# Recognition of a pyridoxamine 5'-phosphate oxidase domain protein by a minibinder

The target is a pyridoxamine 5'-phosphate oxidase N-terminal domain-containing protein, of which the sequence below may represent a single domain. Its binding site is a surface of β-strands bordered mainly by loops. A 63-residue minibinder meets this surface with two helices and a C-terminal tail.

Target sequence: MSTIPEKFADLFTVQKKAFAYLALVKKDGTPQVTPVWFDFDGMHIIINTARGRVKDKILHKHPKIALAIQDPDNAYRYIQVRGKVIAETEVGGYEMICQLNQKYHGNLNYPKRPEVRVTYEILPEHFSTMG

Starting binder sequence: GLTEEQQELLAEFEKQIEVLAQKEADAMQRDASDKEQLGIAFQLMMVYKELFKKIPQMEPKFN

Predicted structure:
Amino acid sequence: MSTIPEKFADLFTVQKKAFAYLALVKKDGTPQVTPVWFDFDGMHIIINTARGRVKDKILHKHPKIALAIQDPDNAYRYIQVRGKVIAETEVGGYEMICQLNQKYHGNLNYPKRPEVRVTYEILPEHFSTMG
Amino acid sequence: GLTEEQQELLAEFEKQIEVLAQKEADAMQRDASDKEQLGIAFQLMMVYKELFKKIPQMEPKFN
Repeated sequence: MSTIPEKFADLFTVQKKAFAYLALVKKDGTPQVTPVWFDFDGMHIIINTARGRVKDKILHKHPKIALAIQDPDNAYRYIQVRGKVIAETEVGGYEMICQLNQKYHGNLNYPKRPEVRVTYEILPEHFSTMG
Repeated sequence: GLTEEQQELLAEFEKQIEVLAQKEADAMQRDASDKEQLGIAFQLMMVYKELFKKIPQMEPKFN
């Protein structure tokens, strides 16, 4: 059972607008590490992607994952989270990416595309910190 | 669209990211120490930070 270290809790807030650098390993063993928008509901890290993307195909297997979150105001202050995907839903998927757009860009006007958005919930299991 | 200079920079960033991402995947697979994994994550985040500084149009494209 893991809780966010108190000194790094601000990195999970709407005000900080930090990116999560999501590290995934594809089926063929090759890596993908990309920055993503995220939200935190007090227990789970929430990310959103579109069905059919590499991220979606990997996350759909509900794997263990790692991600890192860097303080946008102090590059030497960051937290790595190891955890597991525990839930996914298409329900409200477009509304979720709009809410994330609000966090990072200040409006709900995320372009609507012929795609299905999916929200993944990640349960943090282990934290390591620097800074 | 990206300028020709930005396209060349992006290709260079992608090479750096690929190398570091492989180090991260290898470290994750062998359950390397927190210190090692934090160090690789830092390097990746710094490359992406520079990428977004030079080519800000790329930031939203990863979602």

All structures and outcomes are computed rather than measured, with changes in binding reflecting how a structure prediction model rates each variant's interface. Every mutation is made in the binder, and each variant is compared with the template, the best design up to that point.

## 1. Lys49Arg

The Lys49Arg variant is predicted to bind more tightly than the starting design. Lysine, on helix 2, only grazes target Gln70 and Pro72. Arginine lies against both and against Ala75, and forms hydrogen bonds with Gln70 and the backbone of Asp71 and Pro72. Its guanidinium group offers several donors, which probably suits the carbonyl oxygens of this target loop. The variant becomes the template.

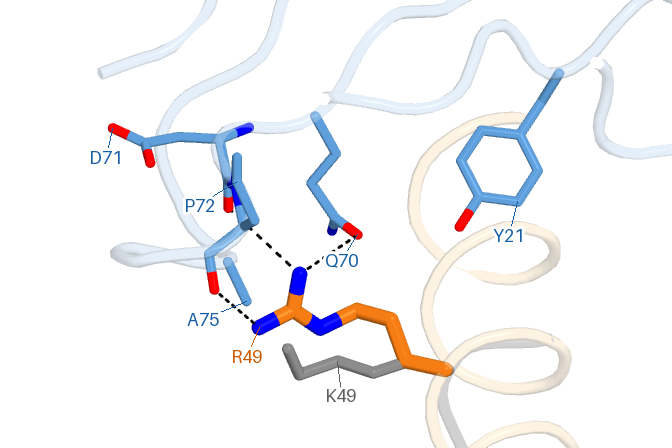
Lys49Arg with target Tyr21, Gln70, Asp71, Pro72 and Ala75; in close-ups, the old side chain is gray, the new one orange and target residues blue. Only one of the repeated predictions is pictured each time, with dashes for its possible hydrogen bonds; a bond that most other predictions lack is treated as absent in the text.

## 2. Tyr48Leu

Tyr48Leu is predicted to diminish binding greatly, and tyrosine stays. From helix 2, its ring rests on target Tyr21, Val33, Thr34 and Pro35, while its hydroxyl bonds to the Val33 backbone. Leucine reaches only Tyr21 and Pro35, and binder Phe62 also loses touch with target Thr34. Both the broad ring and the hydrogen bond may matter, since they disappear together.

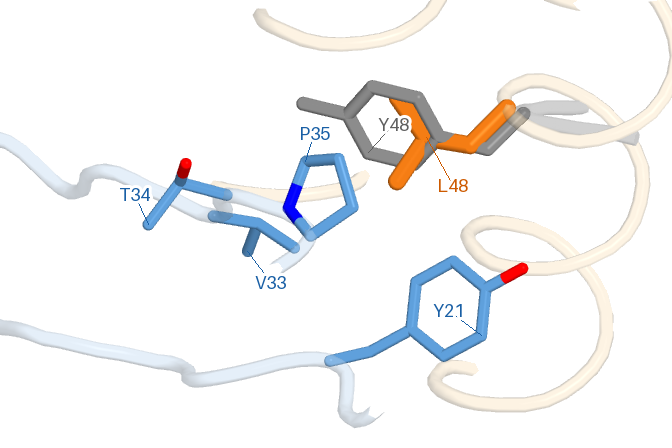
Tyr48Leu with target Tyr21, Val33, Thr34 and Pro35.

## 3. Leu44Ile

The calculation favors Leu44Ile, which joins the template. Either side chain on helix 2 contacts target Val33, so the local contacts do not explain the gain. A new hydrogen bond from the backbone of binder Leu38 to target Tyr78 suggests that the helix may sit a little differently.

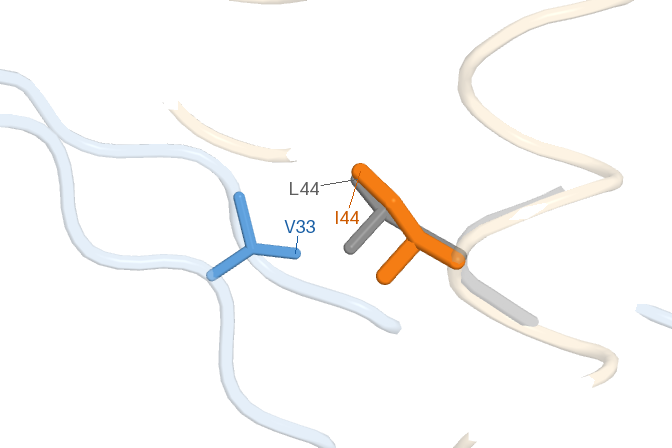
Leu44Ile beside target Val33.

## 4. Phe42Trp

Predicted binding is essentially unchanged by Phe42Trp, which is not kept. Both rings lie against target Tyr76 and Tyr78 from helix 2. The indole adds a hydrogen bond to the target's Ala75 backbone, while binder Glu24 loses its bond to target Gln80. This aromatic patch apparently has room for a larger ring.

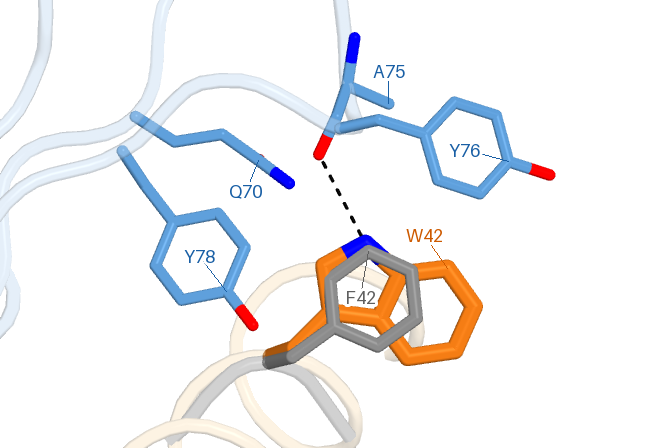
Phe42Trp with target Gln70, Ala75, Tyr76 and Tyr78.

## 5. Phe62Tyr

The Phe62Tyr variant is expected to be a stronger binder. In the tail, phenylalanine touches target Thr34 and Pro35, and its backbone bonds to Lys55. Tyrosine instead settles on target Tyr110 and Pro111, both good partners for an aromatic ring. Farther away, binder Asp34 gains a hydrogen bond to target His126, while the Leu38 backbone bond is lost. The benefit may come from this wider rearrangement, as the new hydroxyl has no evident partner. The template now carries Lys49Arg + Leu44Ile + Phe62Tyr.

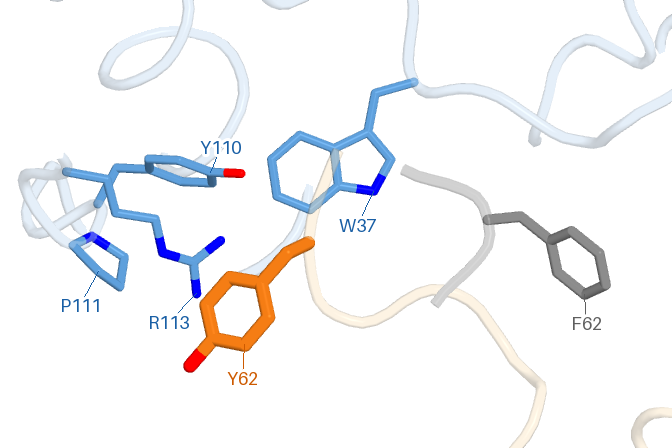
Phe62Tyr, with the old binder laid onto the new pose, near target Trp37, Tyr110, Pro111 and Arg113.

## 6. Gln29Leu

Gln29Leu leaves predicted binding about the same and is set aside. Glutamine on helix 1 has no lasting contact with the target, whereas leucine meets target Val25 and Lys64. Binder Ala25 and Met28 also reach Val25, but the added nonpolar contact brings no clear advantage.

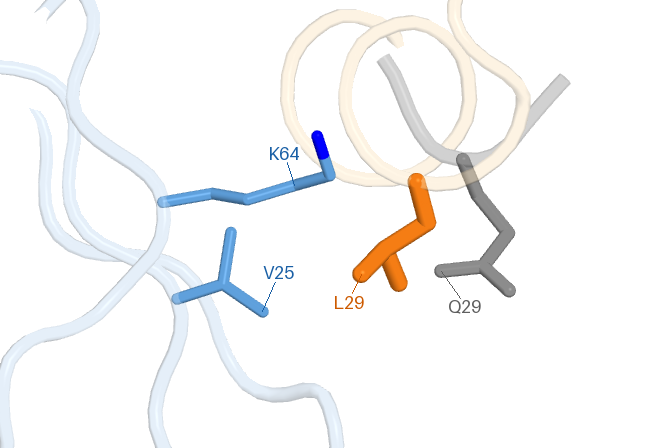
Gln29Leu with target Val25 and Lys64.

## 7. Glu24Gln

The calculation neither favors nor disfavors Glu24Gln, so glutamate remains. On helix 1, it forms a hydrogen bond with target Gln80, while glutamine merely brushes Ala23, Val33 and Gln80. That bond therefore seems dispensable.

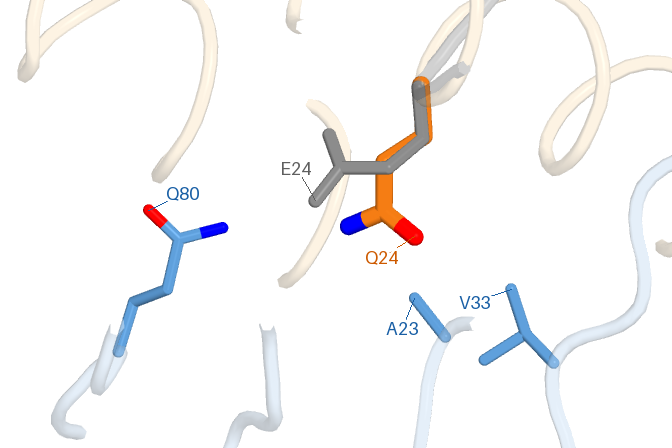
Glu24Gln with target Ala23, Val33 and Gln80.

## 8. Leu9Gln

Leu9Gln has little effect on predicted binding and is not adopted. Neither residue at this helix 1 position engages the target steadily, which probably explains the tolerance. Changes elsewhere, including a new salt bridge between binder Asp31 and target Lys64, yield no net gain.

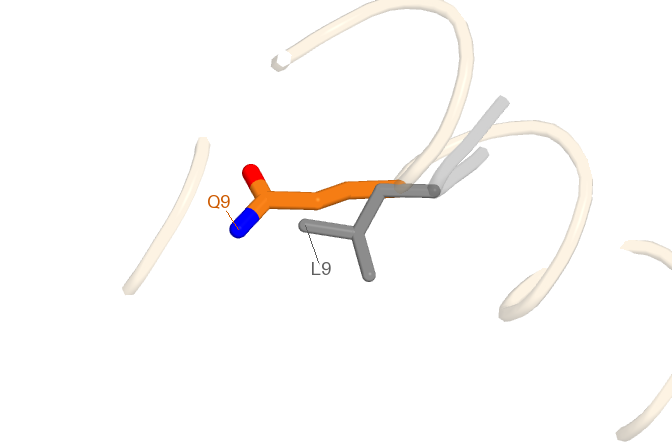
Leu9Gln, with no target residue near enough to be drawn.

## 9. Asn63Tyr

With Asn63Tyr, predicted binding is much weaker, and the template stands. The terminal asparagine touches target Trp37 and Ile97 and bonds to the backbone of Trp37 and Asn48, while its own backbone bonds to target Arg53, Tyr110 and Arg117. Tyrosine lies against Phe19 and Trp37 and retains only the Arg53 bond. Binder Arg49 also loses its bond to target Pro72. The bulky ring may fit poorly where the small amide sits.

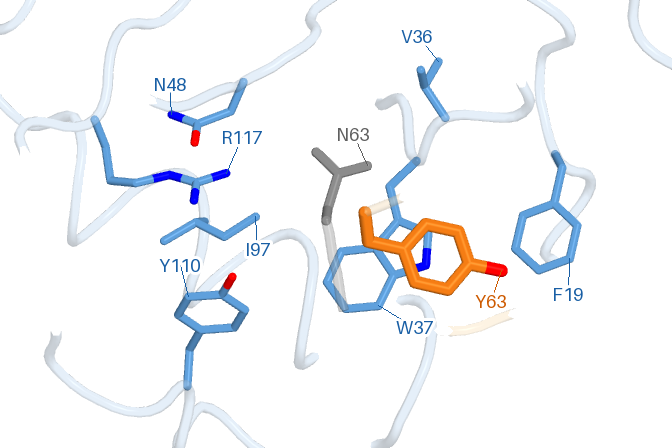
Asn63Tyr with target Phe19, Val36, Trp37, Asn48, Ile97, Tyr110 and Arg117.

## 10. Arg49Met

Arg49Met is strongly disfavored by the calculation and is discarded. Methionine preserves the helix 2 contact with target Ala75 but cannot donate a hydrogen bond to the Pro72 backbone. Binder Asp34 also parts from target His126. Given arginine's advantage over lysine as well, the position appears to reward hydrogen bonding to the loop, beyond length or charge alone.

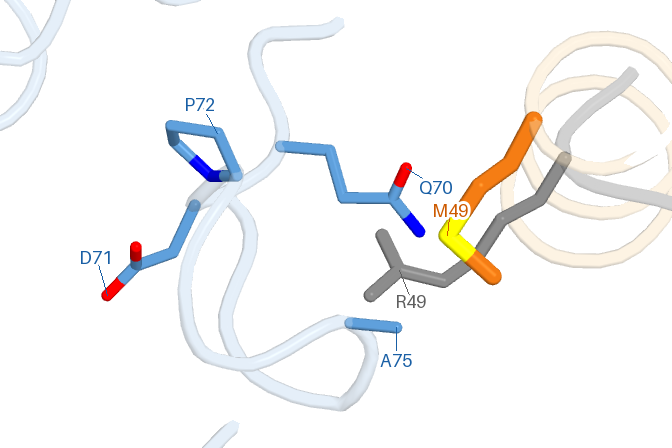
Arg49Met with target Gln70, Asp71, Pro72 and Ala75.

## 11. Ala21Tyr

The Ala21Tyr variant is predicted to bind far more weakly, so alanine is retained. Its methyl group on helix 1 sits against target Pro31 and Val33. Tyrosine contacts target Gln32 and bonds to the Val33 backbone, but the binder shifts, separating its Gln22, Glu24 and Met28 from target Pro31, Gln80 and Ala66, respectively. The helix probably approaches too closely here to accommodate a large ring.

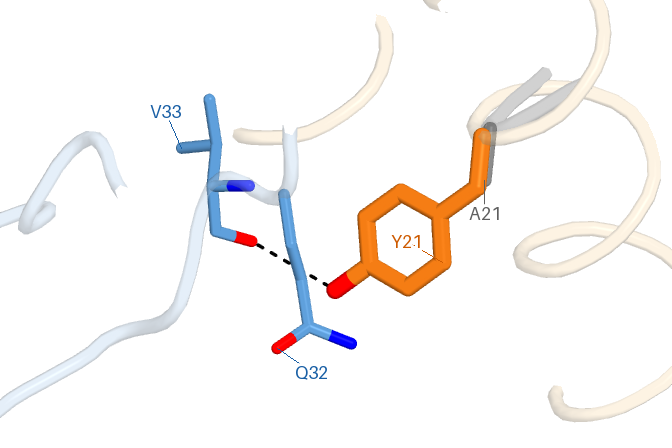
Ala21Tyr, with the old binder laid onto the new pose, beside target Gln32 and Val33.

## 12. Asn63Leu

The Asn63Leu variant is expected to bind about as well as the template, which it does not replace. The end of the tail gives up its hydrogen bonds and instead nestles against target Phe19, Pro35, Val36 and Trp37. Nonpolar packing plausibly compensates. Lost hydrogen bonds at this position are thus unlikely to be the whole explanation for Asn63Tyr, where size or shape may also count.

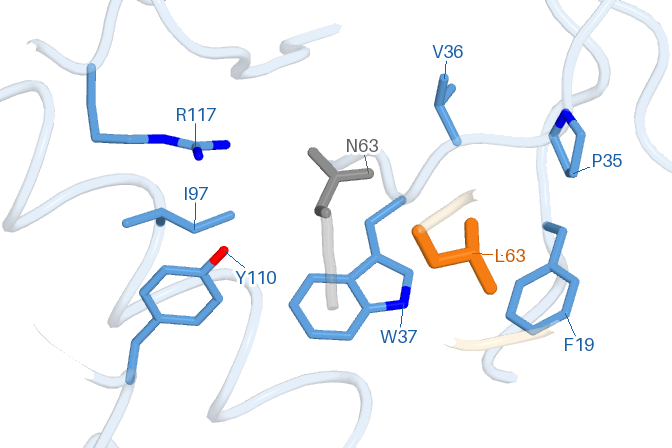
Asn63Leu with target Phe19, Pro35, Val36, Trp37, Ile97, Tyr110 and Arg117.

## 13. Phe42Glu

Phe42Glu is predicted to diminish binding sharply and is not carried forward. Glutamate on helix 2 still touches target Tyr76 and Tyr78, and even forms a hydrogen bond with Tyr78, although helix 1 loses contacts with target Val33, Gln80 and Ala66. The new bond probably cannot repay the cost of removing a ring and partly shielding a charge from water.

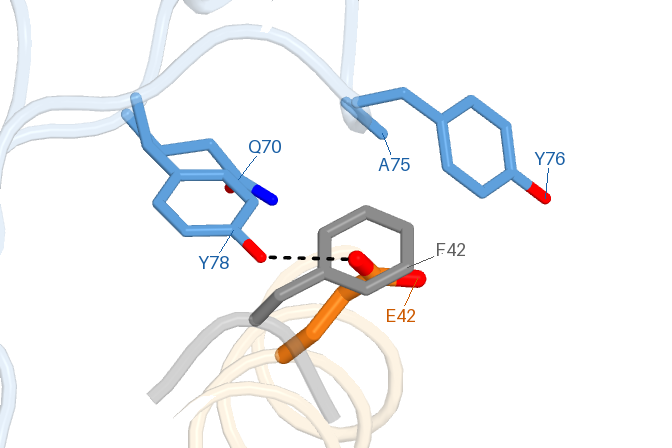
Phe42Glu with target Gln70, Ala75, Tyr76 and Tyr78.

## 14. Gln22Leu

Predicted binding holds steady with Gln22Leu, and the template keeps glutamine. Both side chains rest on target Pro31 from helix 1, suggesting that this contact does not depend on the amide.

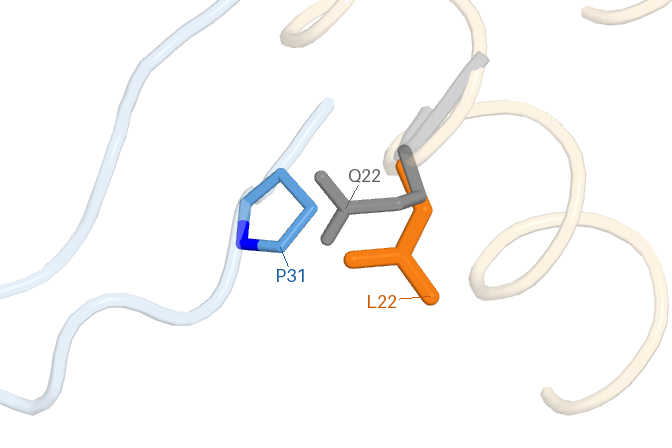
Gln22Leu beside target Pro31.

## 15. Phe42His

Phe42His is roughly neutral in the calculation, so phenylalanine stays. Histidine maintains the packing against target Tyr76 and Tyr78 and adds hydrogen bonds to Tyr78 and the Ala75 backbone. Helix 1 loses contacts with target Val33 and Gln80, as it does with glutamate. The feature that separates the tolerated residues at position 42 from glutamate seems to be an uncharged aromatic ring.

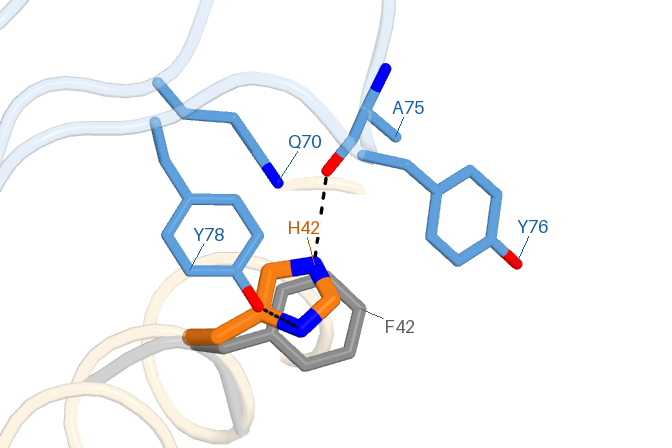
Phe42His with target Gln70, Ala75, Tyr76 and Tyr78.

## 16. Glu59Gln

Glu59Gln makes no appreciable difference to predicted binding and is left out. Glutamate in the tail leans on target Phe19, whereas glutamine finds no stable partner. Neither that contact nor the charge appears essential.

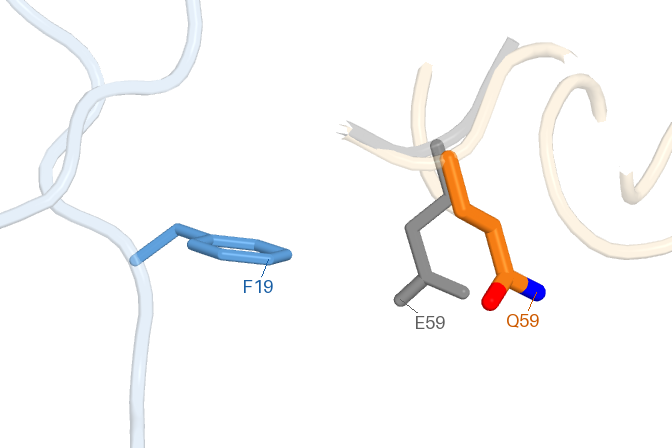
Glu59Gln near target Phe19.

## 17. Ile44Val

The Ile44Val variant is predicted to bind about as tightly as the template, and isoleucine remains. Valine preserves the helix 2 contact with target Val33, while helix 1 gains contacts with target Ala23 and Lys64 and loses its bond to Gln80. Isoleucine and valine both branch at the β-carbon, unlike leucine, so shape may matter more than size here.

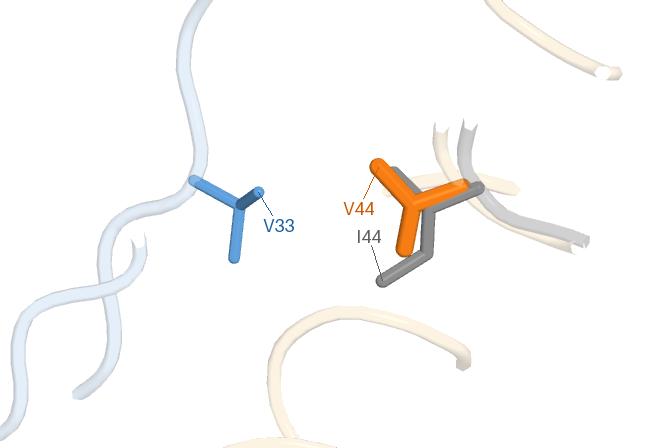
Ile44Val beside target Val33.

## The final design and the target's preferences

The best design is Lys49Arg + Leu44Ile + Phe62Tyr. It is predicted to bind far more tightly than the starting design, and its interface is modelled with confidence.

Final binder sequence: GLTEEQQELLAEFEKQIEVLAQKEADAMQRDASDKEQLGIAFQIMMVYRELFKKIPQMEPKYN

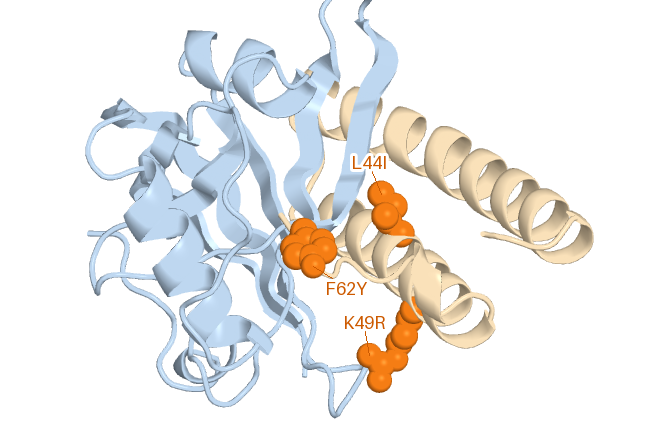
The final complex, with the target pale blue, the binder pale orange and the side chains that differ from the start as orange spheres.

In the models, helix 2 carries much of the interface. The predictions favor tyrosine at binder position 48 for target Tyr21, Val33 and Pro35, arginine at 49 for the target's Pro72 backbone, an aromatic ring at 42 against target Tyr76 and Tyr78, and a β-branched nonpolar residue at 44 against target Val33. Binder Leu38 and Met45 cover the strands, and Asp34 forms a salt bridge with target Arg82, although no variant tests these positions.

On either side of this helix, the predictions favor a small residue at binder position 21, tyrosine over phenylalanine at 62, and a medium-sized residue, asparagine or leucine, at 63. Positions 9, 22, 24, 29 and 59 tolerate the mutations tried. The calculation argues against bulky tyrosine at 21 or 63, a carboxylate at 42, and nonpolar replacements that remove the hydrogen-bonding groups at 48 or 49.